The starting design is a 67-residue minibinder made of two helices, and it has no well-defined seat on its target, a phage integrase SAM-like domain-containing protein from Bacteroidales. Every structure and every effect on binding here is computed, not measured.

The target sequence: MKNHNDTVSAPEALTIEDSNQAAPNVIDPAPTAEETISEPSEYEVMRTNAIAKKNHVIQTKLEKALNYTKQTMVAYMSEEDLNRLYAYIVEYSSGDTLQKISPVKVDSQLKSIDIMYFGWNIGKAFGRKRVHTATFIKNVFAHTLRDLEISTIEHKMSHTESVCHIKLNGNLS

The starting binder: SRREELAAAAKELFDFRRELHRVPDEFQAENPDGSREAARIFAEMSERYNGFLQAYRRTFRAYRAEQ

Each mutant carries swaps in the binder and is compared with the working design, the best one up to that point.

Do R3L and L6A make the binder hold the target more tightly? No, less tightly, by prediction. Early in helix 1, a charged side chain turns hydrophobic and a leucine shrinks. Neither version docks reliably, so contacts cannot explain the drop.

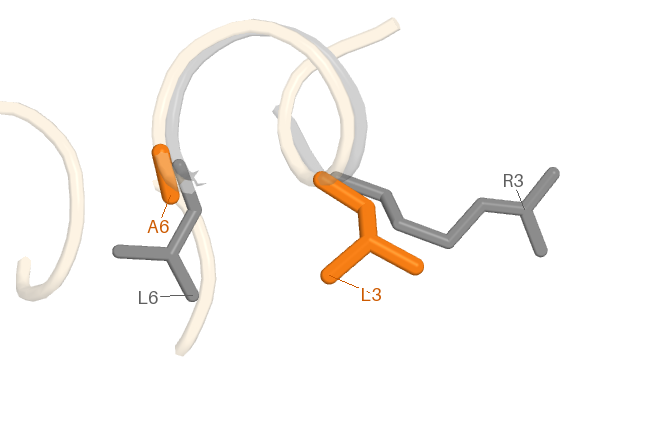
R3L and L6A, with the old binder laid onto the new pose, old side chains gray, new ones orange and no target residue (otherwise blue) close enough to draw. The close-ups each come from a single predicted structure, whose polar contacts are dashed; the discussion ignores those that don't recur across predictions.

Is the R17E, R57L mutant predicted to be the better binder? No, it comes out worse. Each helix gives up an arginine, one for an acid and one for a leucine, and the placement stays uncertain.

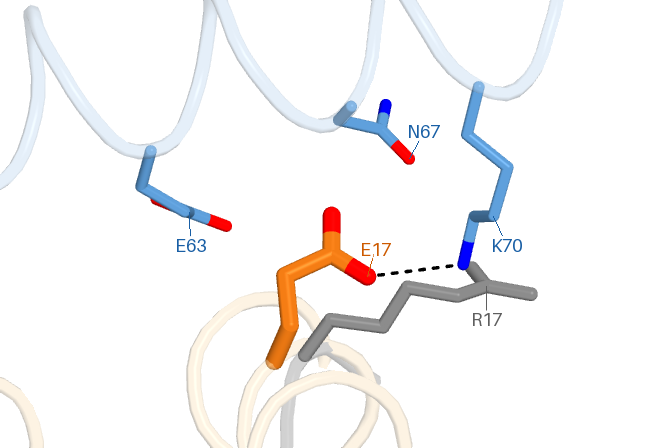
R17E with target E63, N67 and K70, the old binder laid onto the new pose.

Do R3K and F14Y raise, lower or preserve binding? They lower predicted binding. Both helix 1 swaps are conservative, one keeping a positive charge and the other adding a hydroxyl to a ring, and no clear pose emerges.

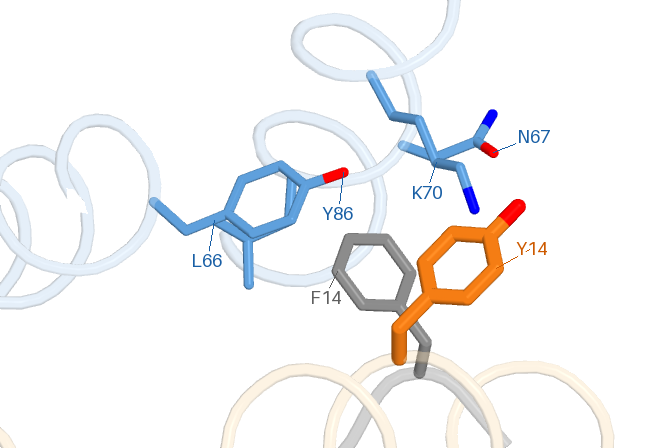
F14Y with target L66, N67, K70 and Y86.

Does the F14L, Y63I mutant bind more tightly? No, it is modelled as looser. Each helix trades an aromatic ring for a smaller, branched side chain, with still no dependable interface to inspect.

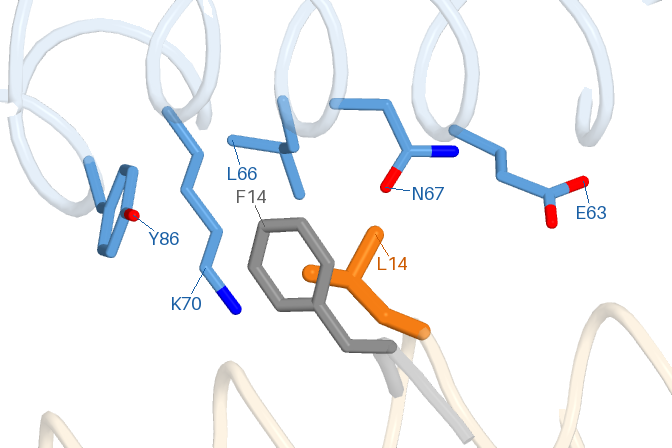
F14L with target E63, L66, N67, K70 and Y86.

Do R36E and E47R make a better binder? No, a worse one is predicted. Exchanging these charges along helix 2 keeps the net charge and leaves the binder unsettled.

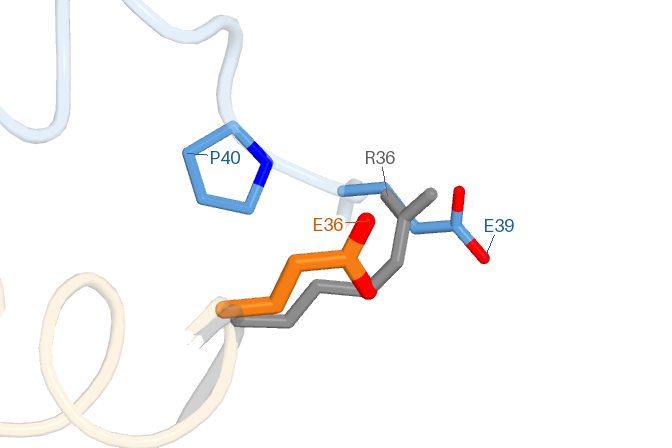
R36E with target E39 and P40, the old binder laid onto the new pose.

What do H21N and S46N do to binding? They are expected to weaken it. Each helix gains an amide capable of hydrogen bonding, but the pose is too uncertain to assign partners.

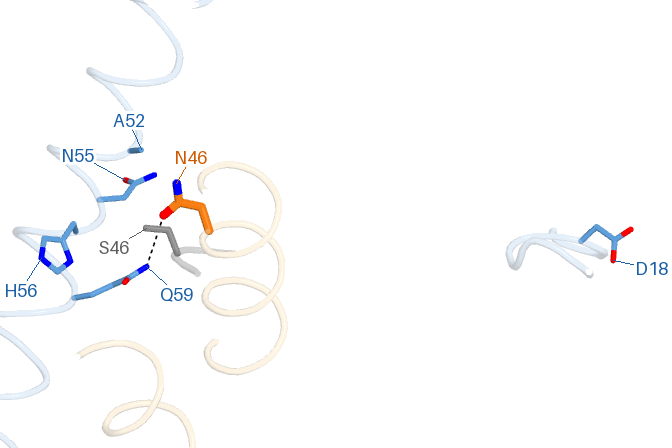
S46N with target D18, A52, N55, H56 and Q59.

Is the hold tighter with R36V and E47P? No, the computed hold is weaker. Helix 2 loses two charged residues and gains a proline, which tends to break helices, though without a reliable pose the cause is a guess.

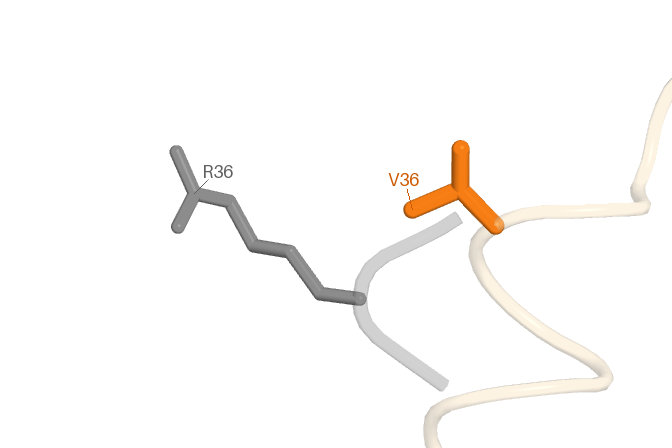
R36V, with the old binder laid onto the new pose and no target residue in drawing range.

Is the R17Y, R64N mutant the better binder? Yes, it is predicted to be far better, and it becomes the working design. The binder now takes a definite position. On helix 1, Y17 rests against target E63, while near the end of helix 2, N64 hydrogen-bonds to the backbone of target Q99.

Both swaps replace a long, flexible, charged side chain. A flat ring and a short amide may fit these spots more readily, but they arrive together, so neither can take the credit alone.

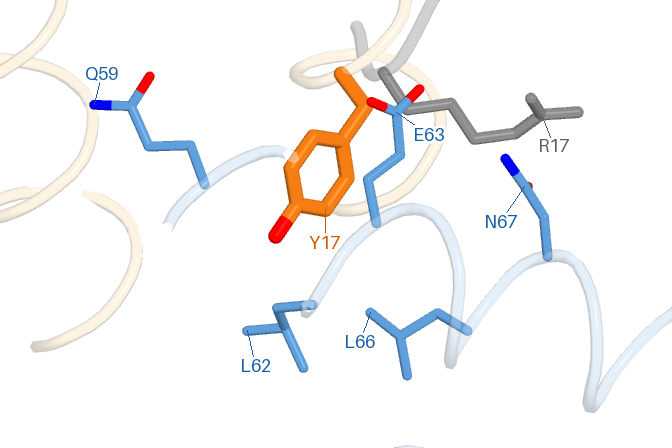
R17Y with target Q59, L62, E63, L66 and N67.

Do L20T and A39G raise, lower or preserve binding? They lower it in the prediction. Binder L20, on helix 1, lies against target Q59, a contact threonine does not keep. Binder A39, on helix 2, sits against target T48 and bonds through its backbone to N49, whereas glycine only grazes N49.

Binder Y17 picks up target Q59, but binder A10 and L13 lose target Y86 and L66, respectively. Thinner packing is a plausible cause.

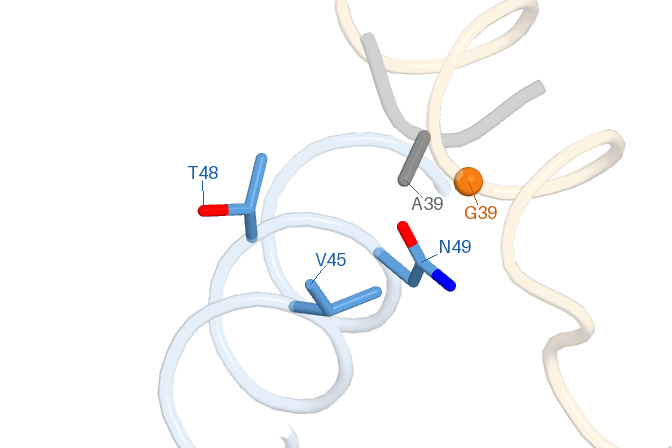
A39G with target V45, T48 and N49.

Does the A39I, Y63P mutant bind more tightly? No, it is predicted to bind far less tightly, and its pose becomes uncertain. Isoleucine adds bulk where alanine fits against target T48 and N49. Proline removes the binder tyrosine that hydrogen-bonds to target E80 and leans on R84, and it may distort helix 2. Either swap could be responsible.

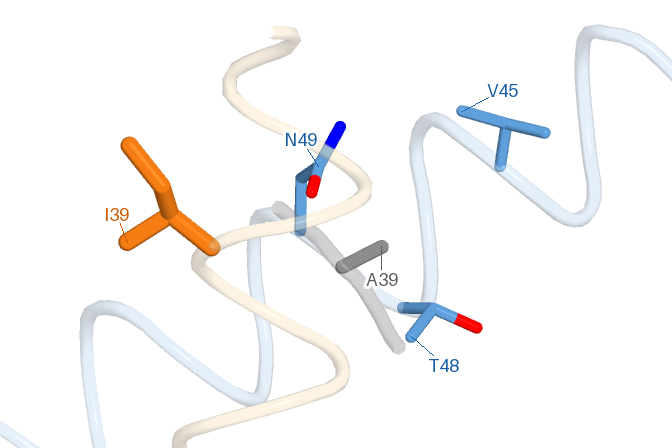
A39I with target V45, T48 and N49, the mutant laid onto the earlier design's pose.

Do F14I and L20V give a better binder? No, the prediction is far worse, with no reliable placement. Binder F14 spreads its ring across target L66, N67, K70 and Y86, and binder L20 reaches target Q59. Both replacements are smaller and branch close to the backbone, so they probably cover less surface and suit helix 1 less well.

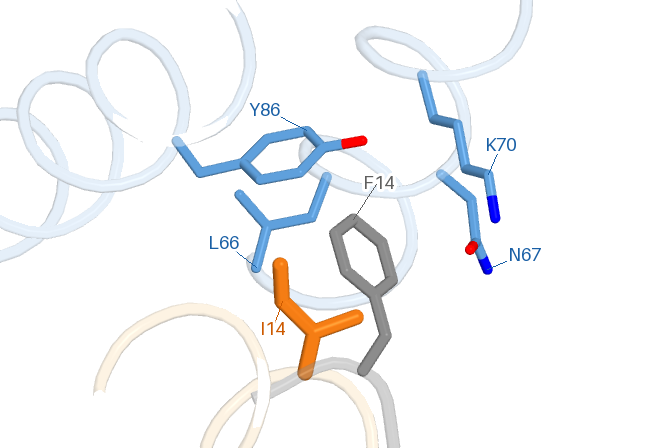
F14I with target L66, N67, K70 and Y86.

How does binding respond to A39L, Y56I and Y63L? Predicted binding falls sharply, and the defined pose is lost. Binder Y56 lies on target A87 and V90 and hydrogen-bonds to the A87 backbone, while binder Y63 engages target E80 and R84. Their replacements offer neither ring nor hydroxyl. Leucine at binder position 39 may also crowd target T48 and N49.

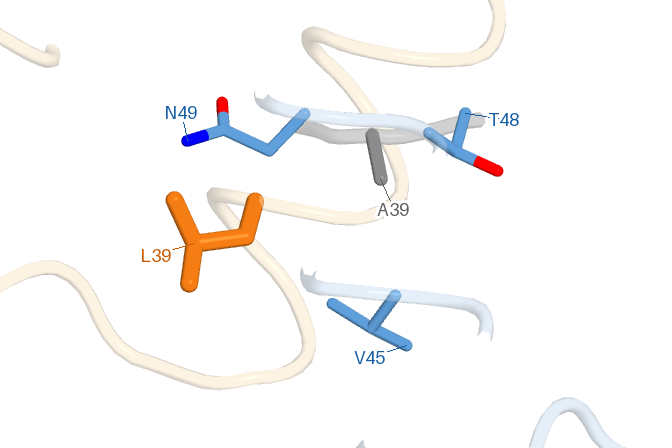
A39L with target V45, T48 and N49.

Do P24H and Q28E tighten the hold? Yes, the modelled hold is tighter, and both swaps join the working design. Neither original helix 1 residue keeps steady contact with the target. The new H24 settles against target H56, while binder E28 has no lasting partner. The added histidine contact may help, as may removing a proline from a helix, although an effect of E28 cannot be excluded.

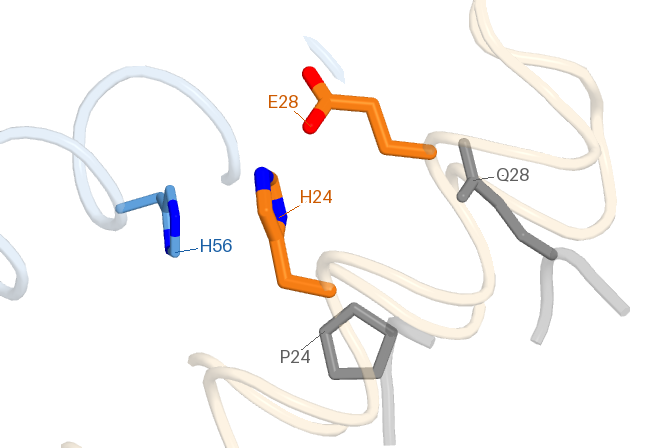
P24H and Q28E with target H56.

Is the R3I, Y49H, N64I mutant the better binder? No, it is predicted to be far worse. Binder position 3 still touches target E80, and position 49, on helix 2, still touches target Q59. The clearest change is at binder N64, whose hydrogen bonds to the backbone of target Q99 and K100 give way to a faint brush with K100.

Isoleucine's side chain cannot make such bonds. Still, losing a positive charge beside target E80, or shrinking the ring on Q59, could matter too.

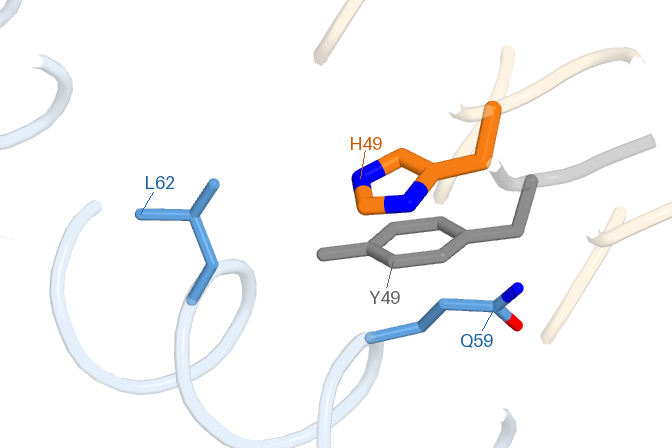
Y49H with target Q59 and L62.

Do H21S and N50S raise, lower or preserve binding? They lower computed binding a great deal. On helix 1, H21 presses against target E63 and hydrogen-bonds to it, but serine hardly reaches target H56 or E63. Binder position 50 has no steady contact either way, which makes the shortened side chain at 21 the likelier cause.

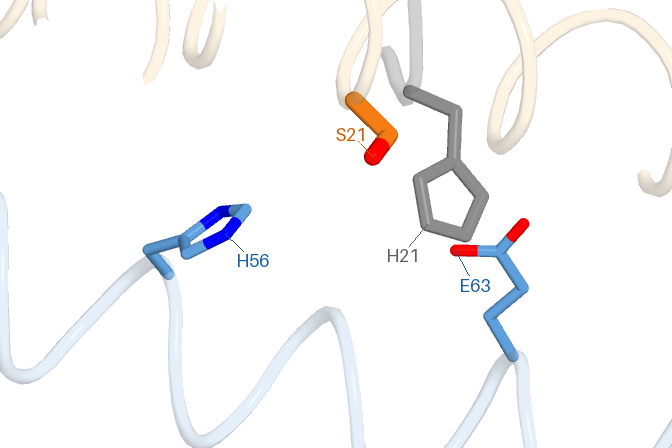
H21S with target H56 and E63.

Does H21S paired with R18S bind more tightly than the working design? No, far less tightly, by prediction. Here binder S21 keeps both the hydrogen bond and the packing with target E63. Binder R18 has no steady partner, and its replacement just skims target N67.

The pose shifts, bringing binder F42 onto target H56 and breaking the bond from binder N64 to the target K100 backbone. Both H21S mutants fare badly, but a lost E63 bond cannot explain both.

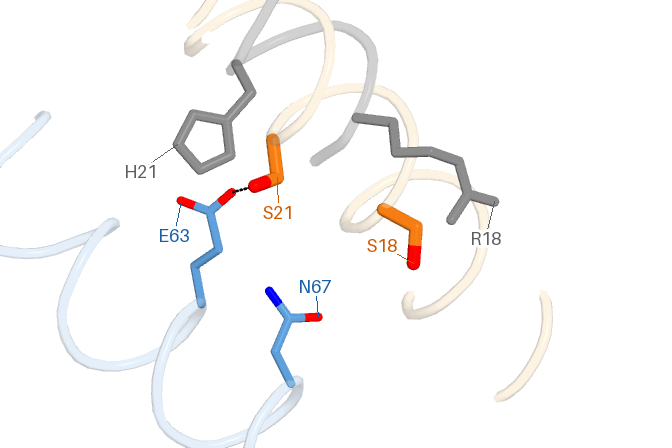
H21S and R18S with target E63 and N67.

Do R3K, F14W and Y17N make a better binder? No, a worse one is expected. Binder K3 keeps only a trace of the contact with target E80. W14 meets target L62 and L66, giving up N67, K70 and Y86, and binder N17 only brushes target Q59 and E63, where tyrosine rests on E63.

As the binder moves, its H21 gains packing and a hydrogen bond with target H56, but its L53, R57 and F60 lose contacts with target L62, S94 and E91, respectively. Changes on helix 1 seem to loosen helix 2.

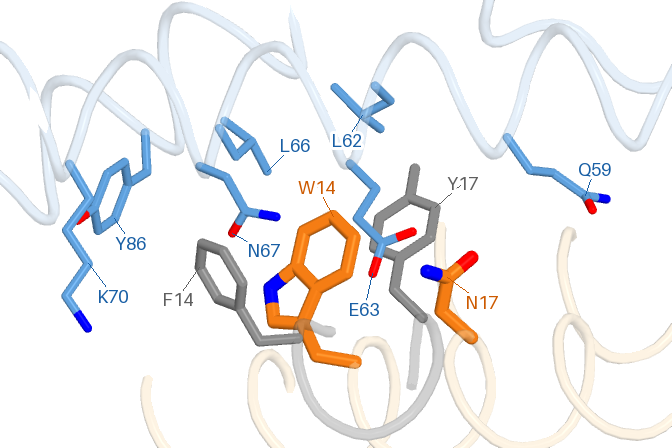
F14W and Y17N with target Q59, L62, E63, L66, N67, K70 and Y86.

What do R3K, V23A and N50S do to binding? They raise predicted binding, and all three are carried forward. None of the new residues holds a steady target contact: K3 lets go of target E80, and binder positions 23 and 50 have none to lose.

The gain may come from a shift in pose. Binder R18 now lies along target E63 and L66 and forms a salt bridge with E63. That may outweigh the contacts that binder F14, Y17 and L20 lose with target N67, E63 and Q59, respectively. Which swap drives the move is unclear.

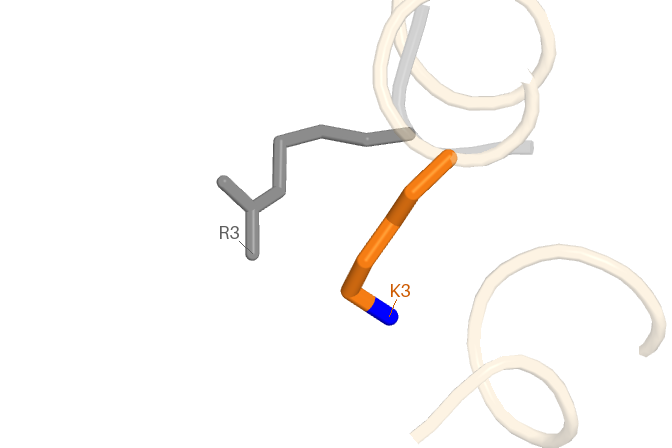
R3K, with the old binder laid onto the new pose and no target residue near enough to draw.

Does the H21N, H24Y, N64L mutant bind more tightly? No, about as tightly in the prediction, so the working design stays. Binder H21 touches target H56, Q59, T60 and E63 and hydrogen-bonds to T60. Asparagine keeps H56 and E63, bonding instead to E63 and the Q59 backbone. Binder Y24 stays against target H56 but trades histidine's bond to it for bonds to the backbone of target A52 and K53. Binder L64 uses its own backbone to keep a bond to target K100.

The pose shifts too. Binder R18 loses target E63 and L66, while binder K3 gains a salt bridge with target E80 and binder L6 meets target N83. The gains and losses appear to cancel.

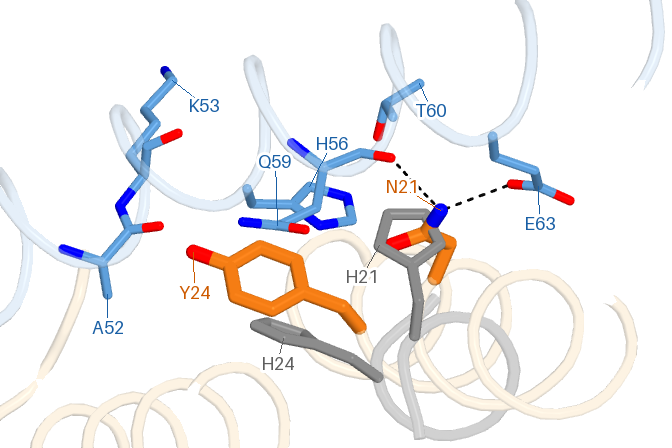
H21N and H24Y with target A52, K53, H56, Q59, T60 and E63.

The best design overall carries R3K, R17Y, V23A, P24H, Q28E, N50S and R64N. It has a confidently modelled interface and is predicted to bind far better than the start.

Its sequence: SRKEELAAAAKELFDFYRELHRAHDEFEAENPDGSREAARIFAEMSERYSGFLQAYRRTFRAYNAEQ

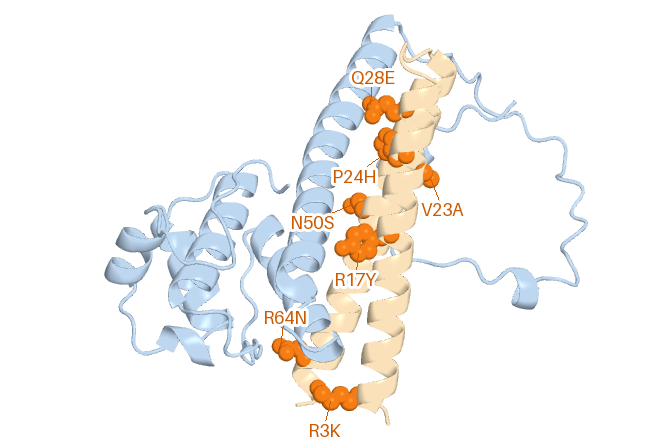
The final complex, with the target pale blue, the binder pale orange and side chains that differ from the start as orange spheres.

So what does this target want? On binder helix 1, the predictions favor phenylalanine at 14 against target L66 and Y86, and arginine at 18 to pair with target E63. Binder position 21 suits a polar side chain longer than serine, and 24 a ring against target H56. Histidine serves at both, with asparagine and tyrosine comparable in one combination. Binder D25 and E28 add hydrogen bonds to target H56.

On helix 2, the favored design has a small alanine at 39 beside target N49, and Y49 against target Q59 and E63. Binder L53, Y56, F60 and Y63 supply nonpolar and aromatic cover for target L62, R84, A87, Y88, V90 and L98. Binder R57 and R61 meet the negative charges of target E91 and D96, and binder N64 hydrogen-bonds to the target's loop backbone at K100.

The predictions argue against resizing binder F14 or A39, shortening L20, putting serine at 21, stripping the tyrosines from helix 2 or adding prolines to it. Each warning comes from swaps made in combination, so it is a lean and not a rule. Positions with no steady target contact also deserve attention, since changing them may reseat the binder.